# Substitutions in a minibinder against an EthD domain-containing protein

The landmark of this site is a phenylalanine on a target helix, with acidic residues nearby and an arginine-rich loop leading into a strand. The target is an EthD domain-containing protein, and the binder is a 90-residue minibinder. All structures and binding outcomes here are computed, not measured.

Target sequence: MSYKIVAFLAKREGLSMEDFVDYYENRHVPLVLGLPETPNSYVRNYIEPSGDDIEFDVISELRFDDEGAYKRWIAAMFAPNSGIPEDEDQFLDRRRTRSHVVRECPISSVQ

Starting binder: DEEKRRKLYEEAYELLKYIVEMMESFATPPEKEEFSKEAEYALRALKDKDEKAVEVILAFAKEIRRRFGNRDTYLKYLIEFLIDVLEKLQ

That phenylalanine is target F78. Every substitution is in the binder, and each mutant is built on, and compared with, the best design so far.

## Y18->E and F81->L

Binder Y18 lies against target F78, E88 and R94 and hydrogen-bonds to E88, while binder F81 touches target A75. With these substitutions, predicted binding comes out far weaker, so both are dropped. The mutant has no reliable pose, though losing two aromatic contacts is a plausible cause.

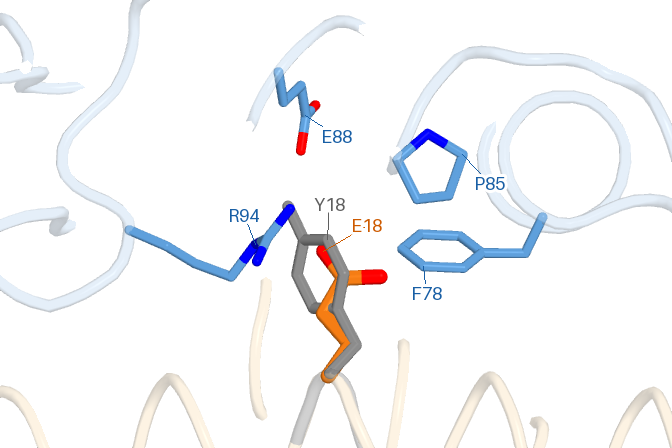
Y18->E laid onto the earlier pose, with the old side chain gray, the new one orange, and target F78, P85, E88 and R94 blue. In every panel, a dashed line is a polar contact in that particular model; a bond that most other predictions lack is treated as absent in the text.

## S25->R

Binder S25 hydrogen-bonds to target R98 through both backbone and side chain. Predicted binding moves downward, and serine stays. The arginine forms a salt bridge with target E55 but sits against R95, R96 and R98, where repulsion and the lost hydrogen bonds probably outweigh that gain.

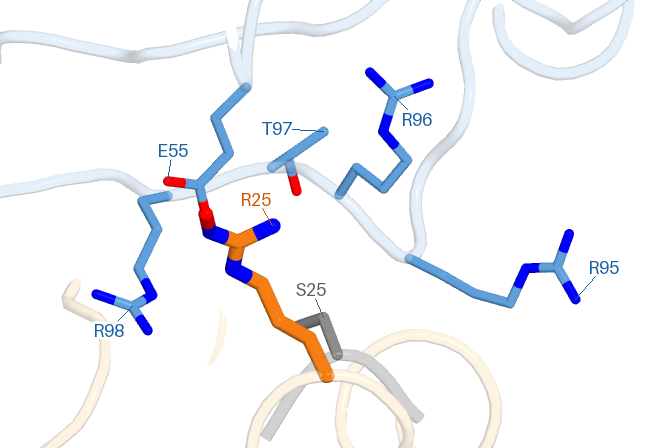
S25->R with target E55, R95, R96 and R98.

## Y74->R, Y77->L and F81->A

Binder Y74 contacts target I74, F78 and S99; Y77 contacts target E67, Y70, K71 and I74; and F81 touches target A75. The predicted effect is about neutral, and nothing is kept. Binder R74 pairs with target E88, but L77 loses the hydrogen bond to target E67 and A81 makes no lasting contact. Gains and losses may cancel.

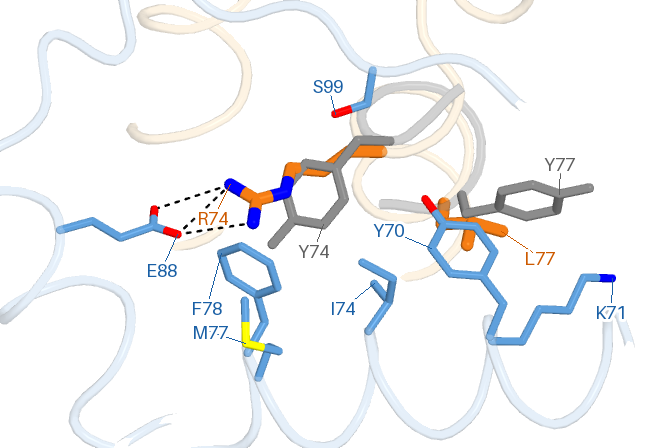
Y74->R and Y77->L with target Y70, K71, I74, F78 and E88.

## Y77->T

Binder Y77 spans target Y70, K71 and I74 and hydrogen-bonds to E67. With threonine, predicted binding comes out stronger, making this the best design so far. T77 hydrogen-bonds to target Y70 and rests against Y70 and I74. The smaller residue seems to let helix 4 settle closer, since binder T73 gains a backbone hydrogen bond to target Y70 and F81 reaches target I74.

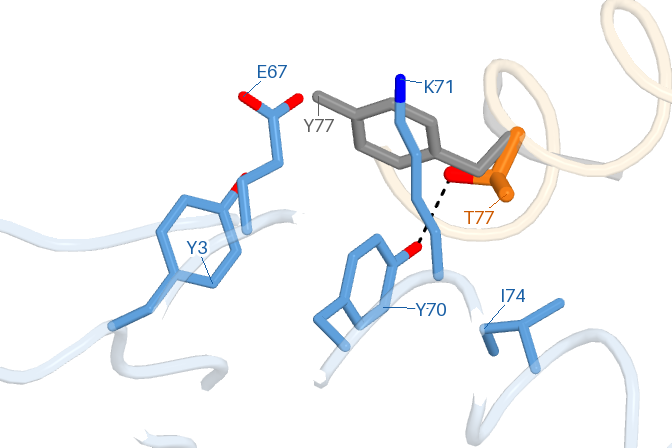
Y77->T with target E67, Y70, K71 and I74.

## F26->G and D72->E

Binder F26 and D72 both lean on target R98, and D72 hydrogen-bonds to target S99. Predicted binding falls, so neither is kept. E72 preserves the hydrogen bonds, but G26 loses contact and binder S25 loses bonds to target R95, T97 and R98. Glycine may loosen this part of helix 1, although the substitutions are not tested separately.

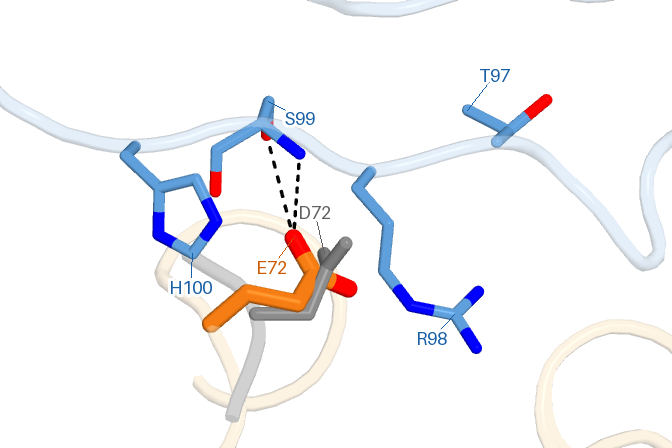
D72->E with target R98, S99 and H100.

## F81->Y

Binder F81 now covers target K71, I74 and A75. The substitution is predicted to be unfavorable, and phenylalanine stays. Tyrosine retains only the A75 contact, suggesting that the added hydroxyl keeps the ring from seating as before.

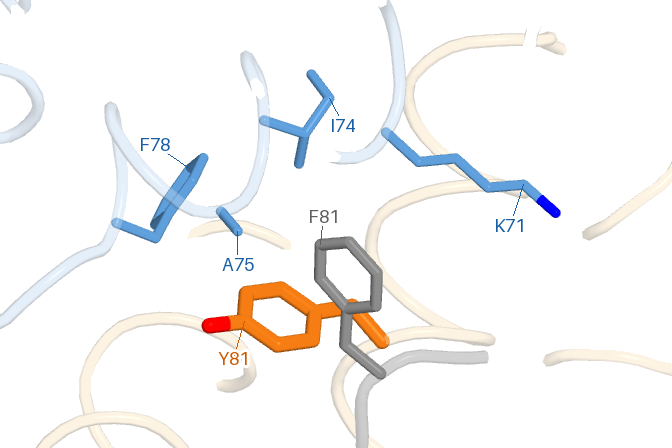
F81->Y with target K71, I74, A75 and F78.

## M22->T and T77->E

Binder M22 touches target R94, and T77 engages target Y70 and I74. With this pair, predicted binding comes out weaker, and both are discarded. T22 only grazes the target, while E77 loses the hydrogen bond to target Y70 and approaches target E67. Reduced packing and repulsion between acids could both contribute.

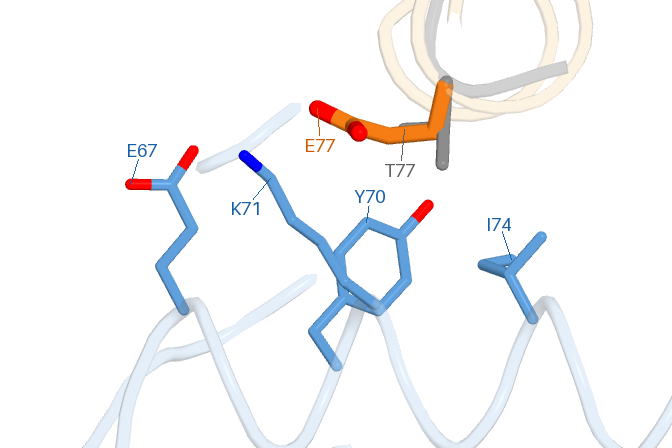
T77->E with target E67, Y70, K71 and I74.

## E21->N and T73->A

Binder E21 forms a salt bridge with target R94 but lies near acidic D89. Binder T73 contacts target Y70, S99, H100 and V101. Predicted binding moves upward, and both substitutions carry forward.

N21 hardly reaches the target, shedding both attraction and repulsion. A73 loses the hydrogen bond to target V101 but keeps its backbone bonds to Y70 and S99, and now nestles against S99. A snugger fit at the strand or relief of repulsion could explain the gain.

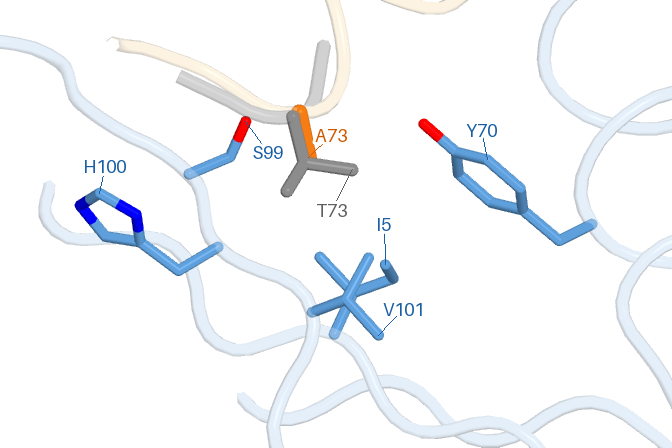
T73->A with target Y70, S99, H100 and V101.

## R71->S

Binder R71 only brushes target R98 and H100. The predicted effect is about neutral, and the substitution is not adopted. Serine is just as peripheral, which probably explains the indifference.

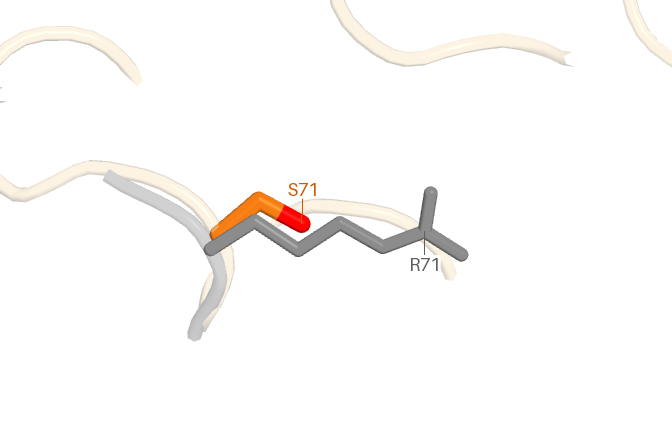
R71->S, with no target residue near enough to draw.

## D72->N, Y74->E and L78->V

Binder D72 contacts target R98 and S99; Y74 now nests among target I5, Y70, W73, I74 and S99; and L78 touches target I74 and F78. With these changes, predicted binding comes out far weaker, and none is kept. All three positions lose contacts, and binder E74 faces target E88, likely adding repulsion to poorer packing.

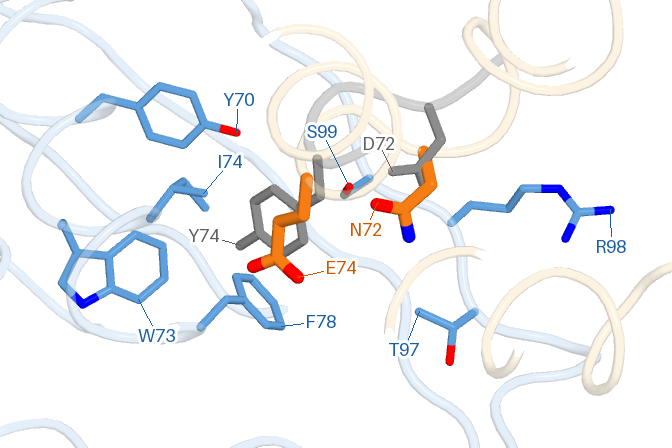
Y74->E and D72->N with target Y70, W73, I74, R98 and S99.

## F26->L, Y74->L and F81->R

Binder F26 rests on target R98, Y74 sits by target Y70, W73 and I74, and F81 covers target K71, I74 and A75. Predicted binding drops steeply, and the mutant is discarded. L26 keeps its contact, but L74 packs only against target I74, and R81 only against A75. The lost aromatic surface at binder positions 74 and 81 is the likely cost.

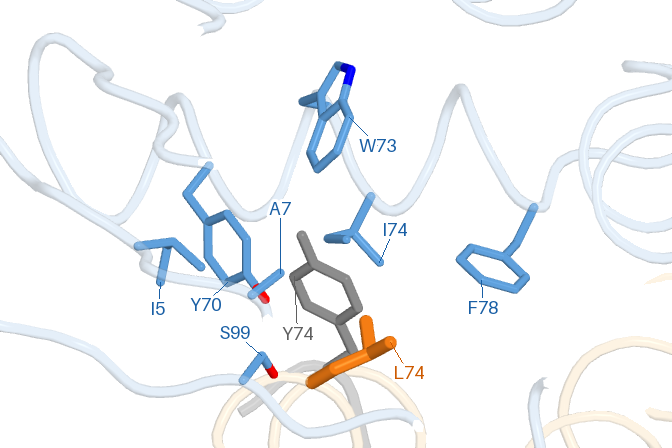
Y74->L with target I5, Y70, W73, I74 and S99.

## Y18->D and F81->E

Binder Y18 now lies on target F78 and P85, and F81 on target K71, I74 and A75. The predicted effect is strongly unfavorable, so both rings stay. No dependable pose emerges, but carboxylates are presumably poor partners for these largely nonpolar patches.

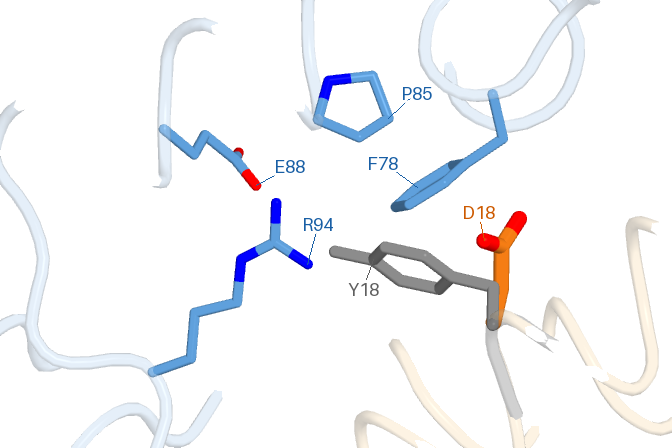
Y18->D laid onto the earlier pose, with target F78, P85, E88 and R94.

## T77->S

Binder T77 hydrogen-bonds to target Y70 and touches I74. With serine, predicted binding comes out far weaker, and threonine stays. The hydrogen bond survives, but binder positions 77 and 78 both lose target I74. The residues differ by one methyl group, so its packing appears to matter greatly.

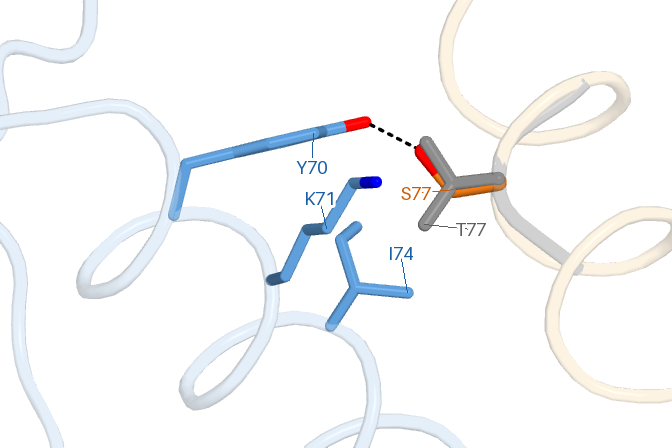
T77->S with target Y70, K71 and I74.

## Y18->W

Binder Y18 rests against target F78 and P85. Predicted binding shows no clear shift, and the best design so far is unchanged. Tryptophan touches the same residues, so either ring seems to serve.

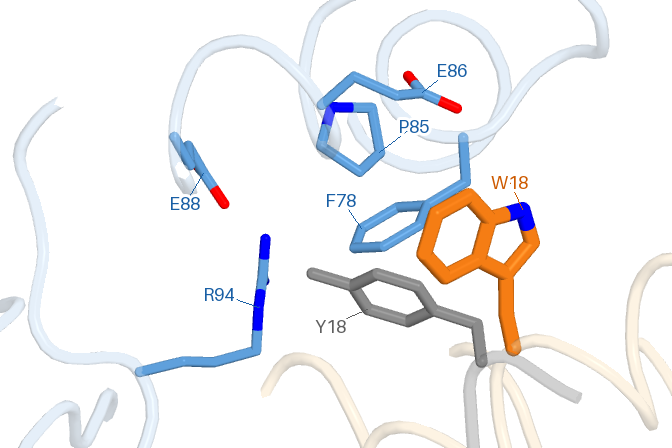
Y18->W with target F78, P85 and E86.

## Y18->W, R71->S and Y74->R

Binder Y18 contacts target F78 and P85, R71 skims target R98 and H100, and Y74 sits among target I5, Y70, W73, I74 and S99. The predicted effect is favorable, and all three carry forward.

R74 lies along target I74 and F78 and forms a salt bridge with E88, despite nearby R94. W18 extends to target E86, binder M22 reaches target F78, and S71 remains peripheral. The other two substitutions are each neutral alone, which hints at the salt bridge, but Y74->R is never tested alone and the gain may need the combination.

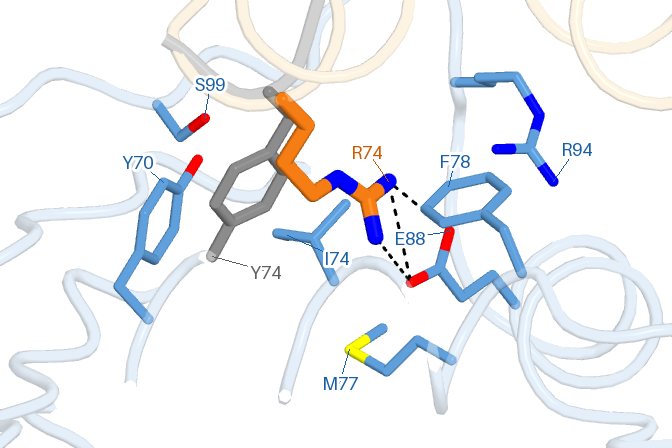
Y74->R with target I74, F78, E88 and R94.

## W18->Y and S25->K

Binder W18 covers target F78, P85 and E86, and S25 hydrogen-bonds to target R94 and R98. With this pair, predicted binding comes out far weaker, and neither is kept. Y18 loses target E86, while K25 bonds to target T97 but brings its charge near R98. As with S25->R, a long cation seems ill-suited to this basic stretch, though the smaller ring may contribute.

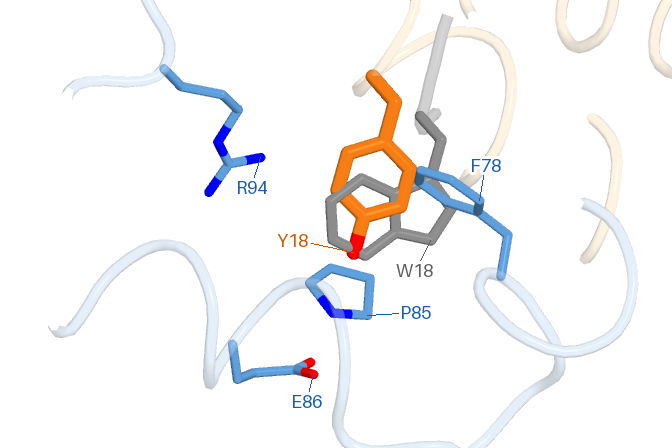
W18->Y with target F78, P85, E86 and R94.

## A73->T, R74->K and F81->R

Binder A73 sits against target S99 and H100, R74 pairs with target E88, and F81 covers target K71, I74 and A75. Predicted binding heads downward, and the mutant is dropped. K74 keeps the salt bridge, but R81 retains only target A75 and binder T77 loses its hydrogen bond to target Y70. Together the changes may seat helix 4 less well.

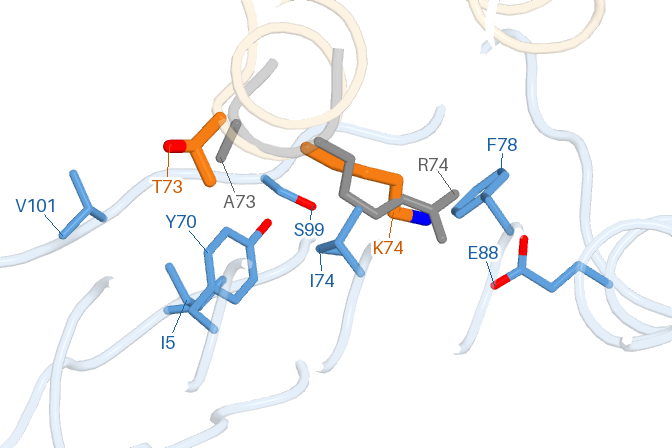
R74->K and A73->T with target I5, I74, F78, E88 and S99.

## W18->M and D72->W

Binder W18 spans target F78, P85 and E86, and D72 hydrogen-bonds to the backbone and side chain of target S99. The predicted effect is strongly unfavorable, and both are rejected. M18 reaches only target F78, while W72 trades the hydrogen bonds for contact with target T97 and R98. Both losses probably count.

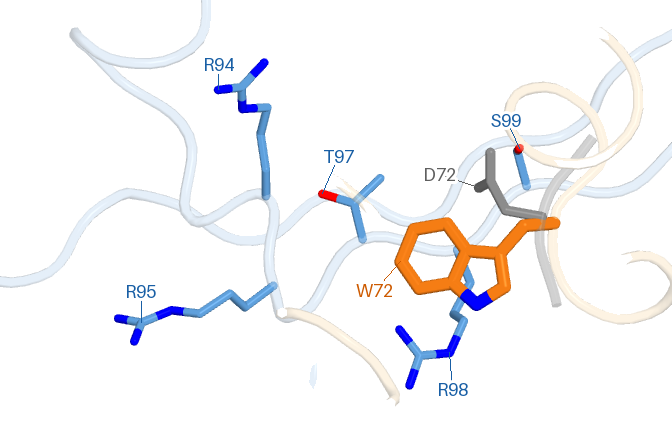
D72->W with target T97, R98 and S99.

## The final design

The overall best carries Y18->W, E21->N, R71->S, T73->A, Y74->R and Y77->T, and is predicted to bind far better than the start.

Final binder: DEEKRRKLYEEAYELLKWIVNMMESFATPPEKEEFSKEAEYALRALKDKDEKAVEVILAFAKEIRRRFGNSDARLKTLIEFLIDVLEKLQ

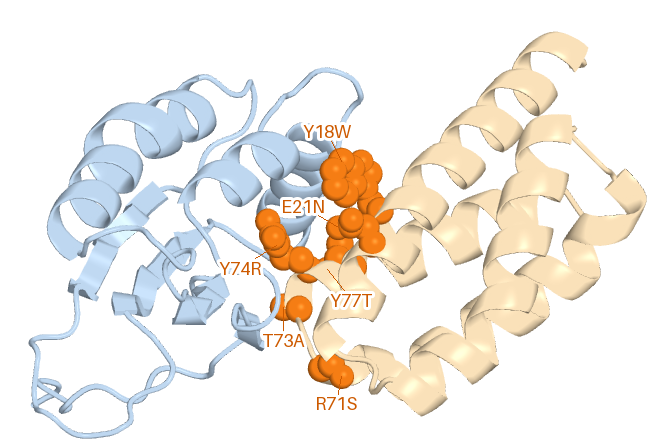
The final complex, with the target pale blue, the binder pale orange and the substituted side chains as orange spheres.

## What this target wants

The predictions favor nonpolar cover over target I74, A75 and F78, supplied by a large aromatic at binder position 18 together with M22, L78 and F81. At binder position 77 they favor threonine, whose hydroxyl meets target Y70 while its methyl appears to secure I74. At position 74, arginine in the company of W18 and S71 offers both packing and a salt bridge to target E88.

Along the target's loop and strand, they favor small binder residues that preserve hydrogen bonds: serine at 25, aspartate at 72 and alanine at 73, with F26 resting on target R98. Position 21 can be neutral, and 71 seems to matter little.

They disfavor designs with acids at binder positions 18, 74, 77 or 81, long cations at 25, or bulk at 72, though much of that evidence comes from combined substitutions. Even the conservative T77->S and F81->Y weaken predicted binding, and both give up contact with target I74.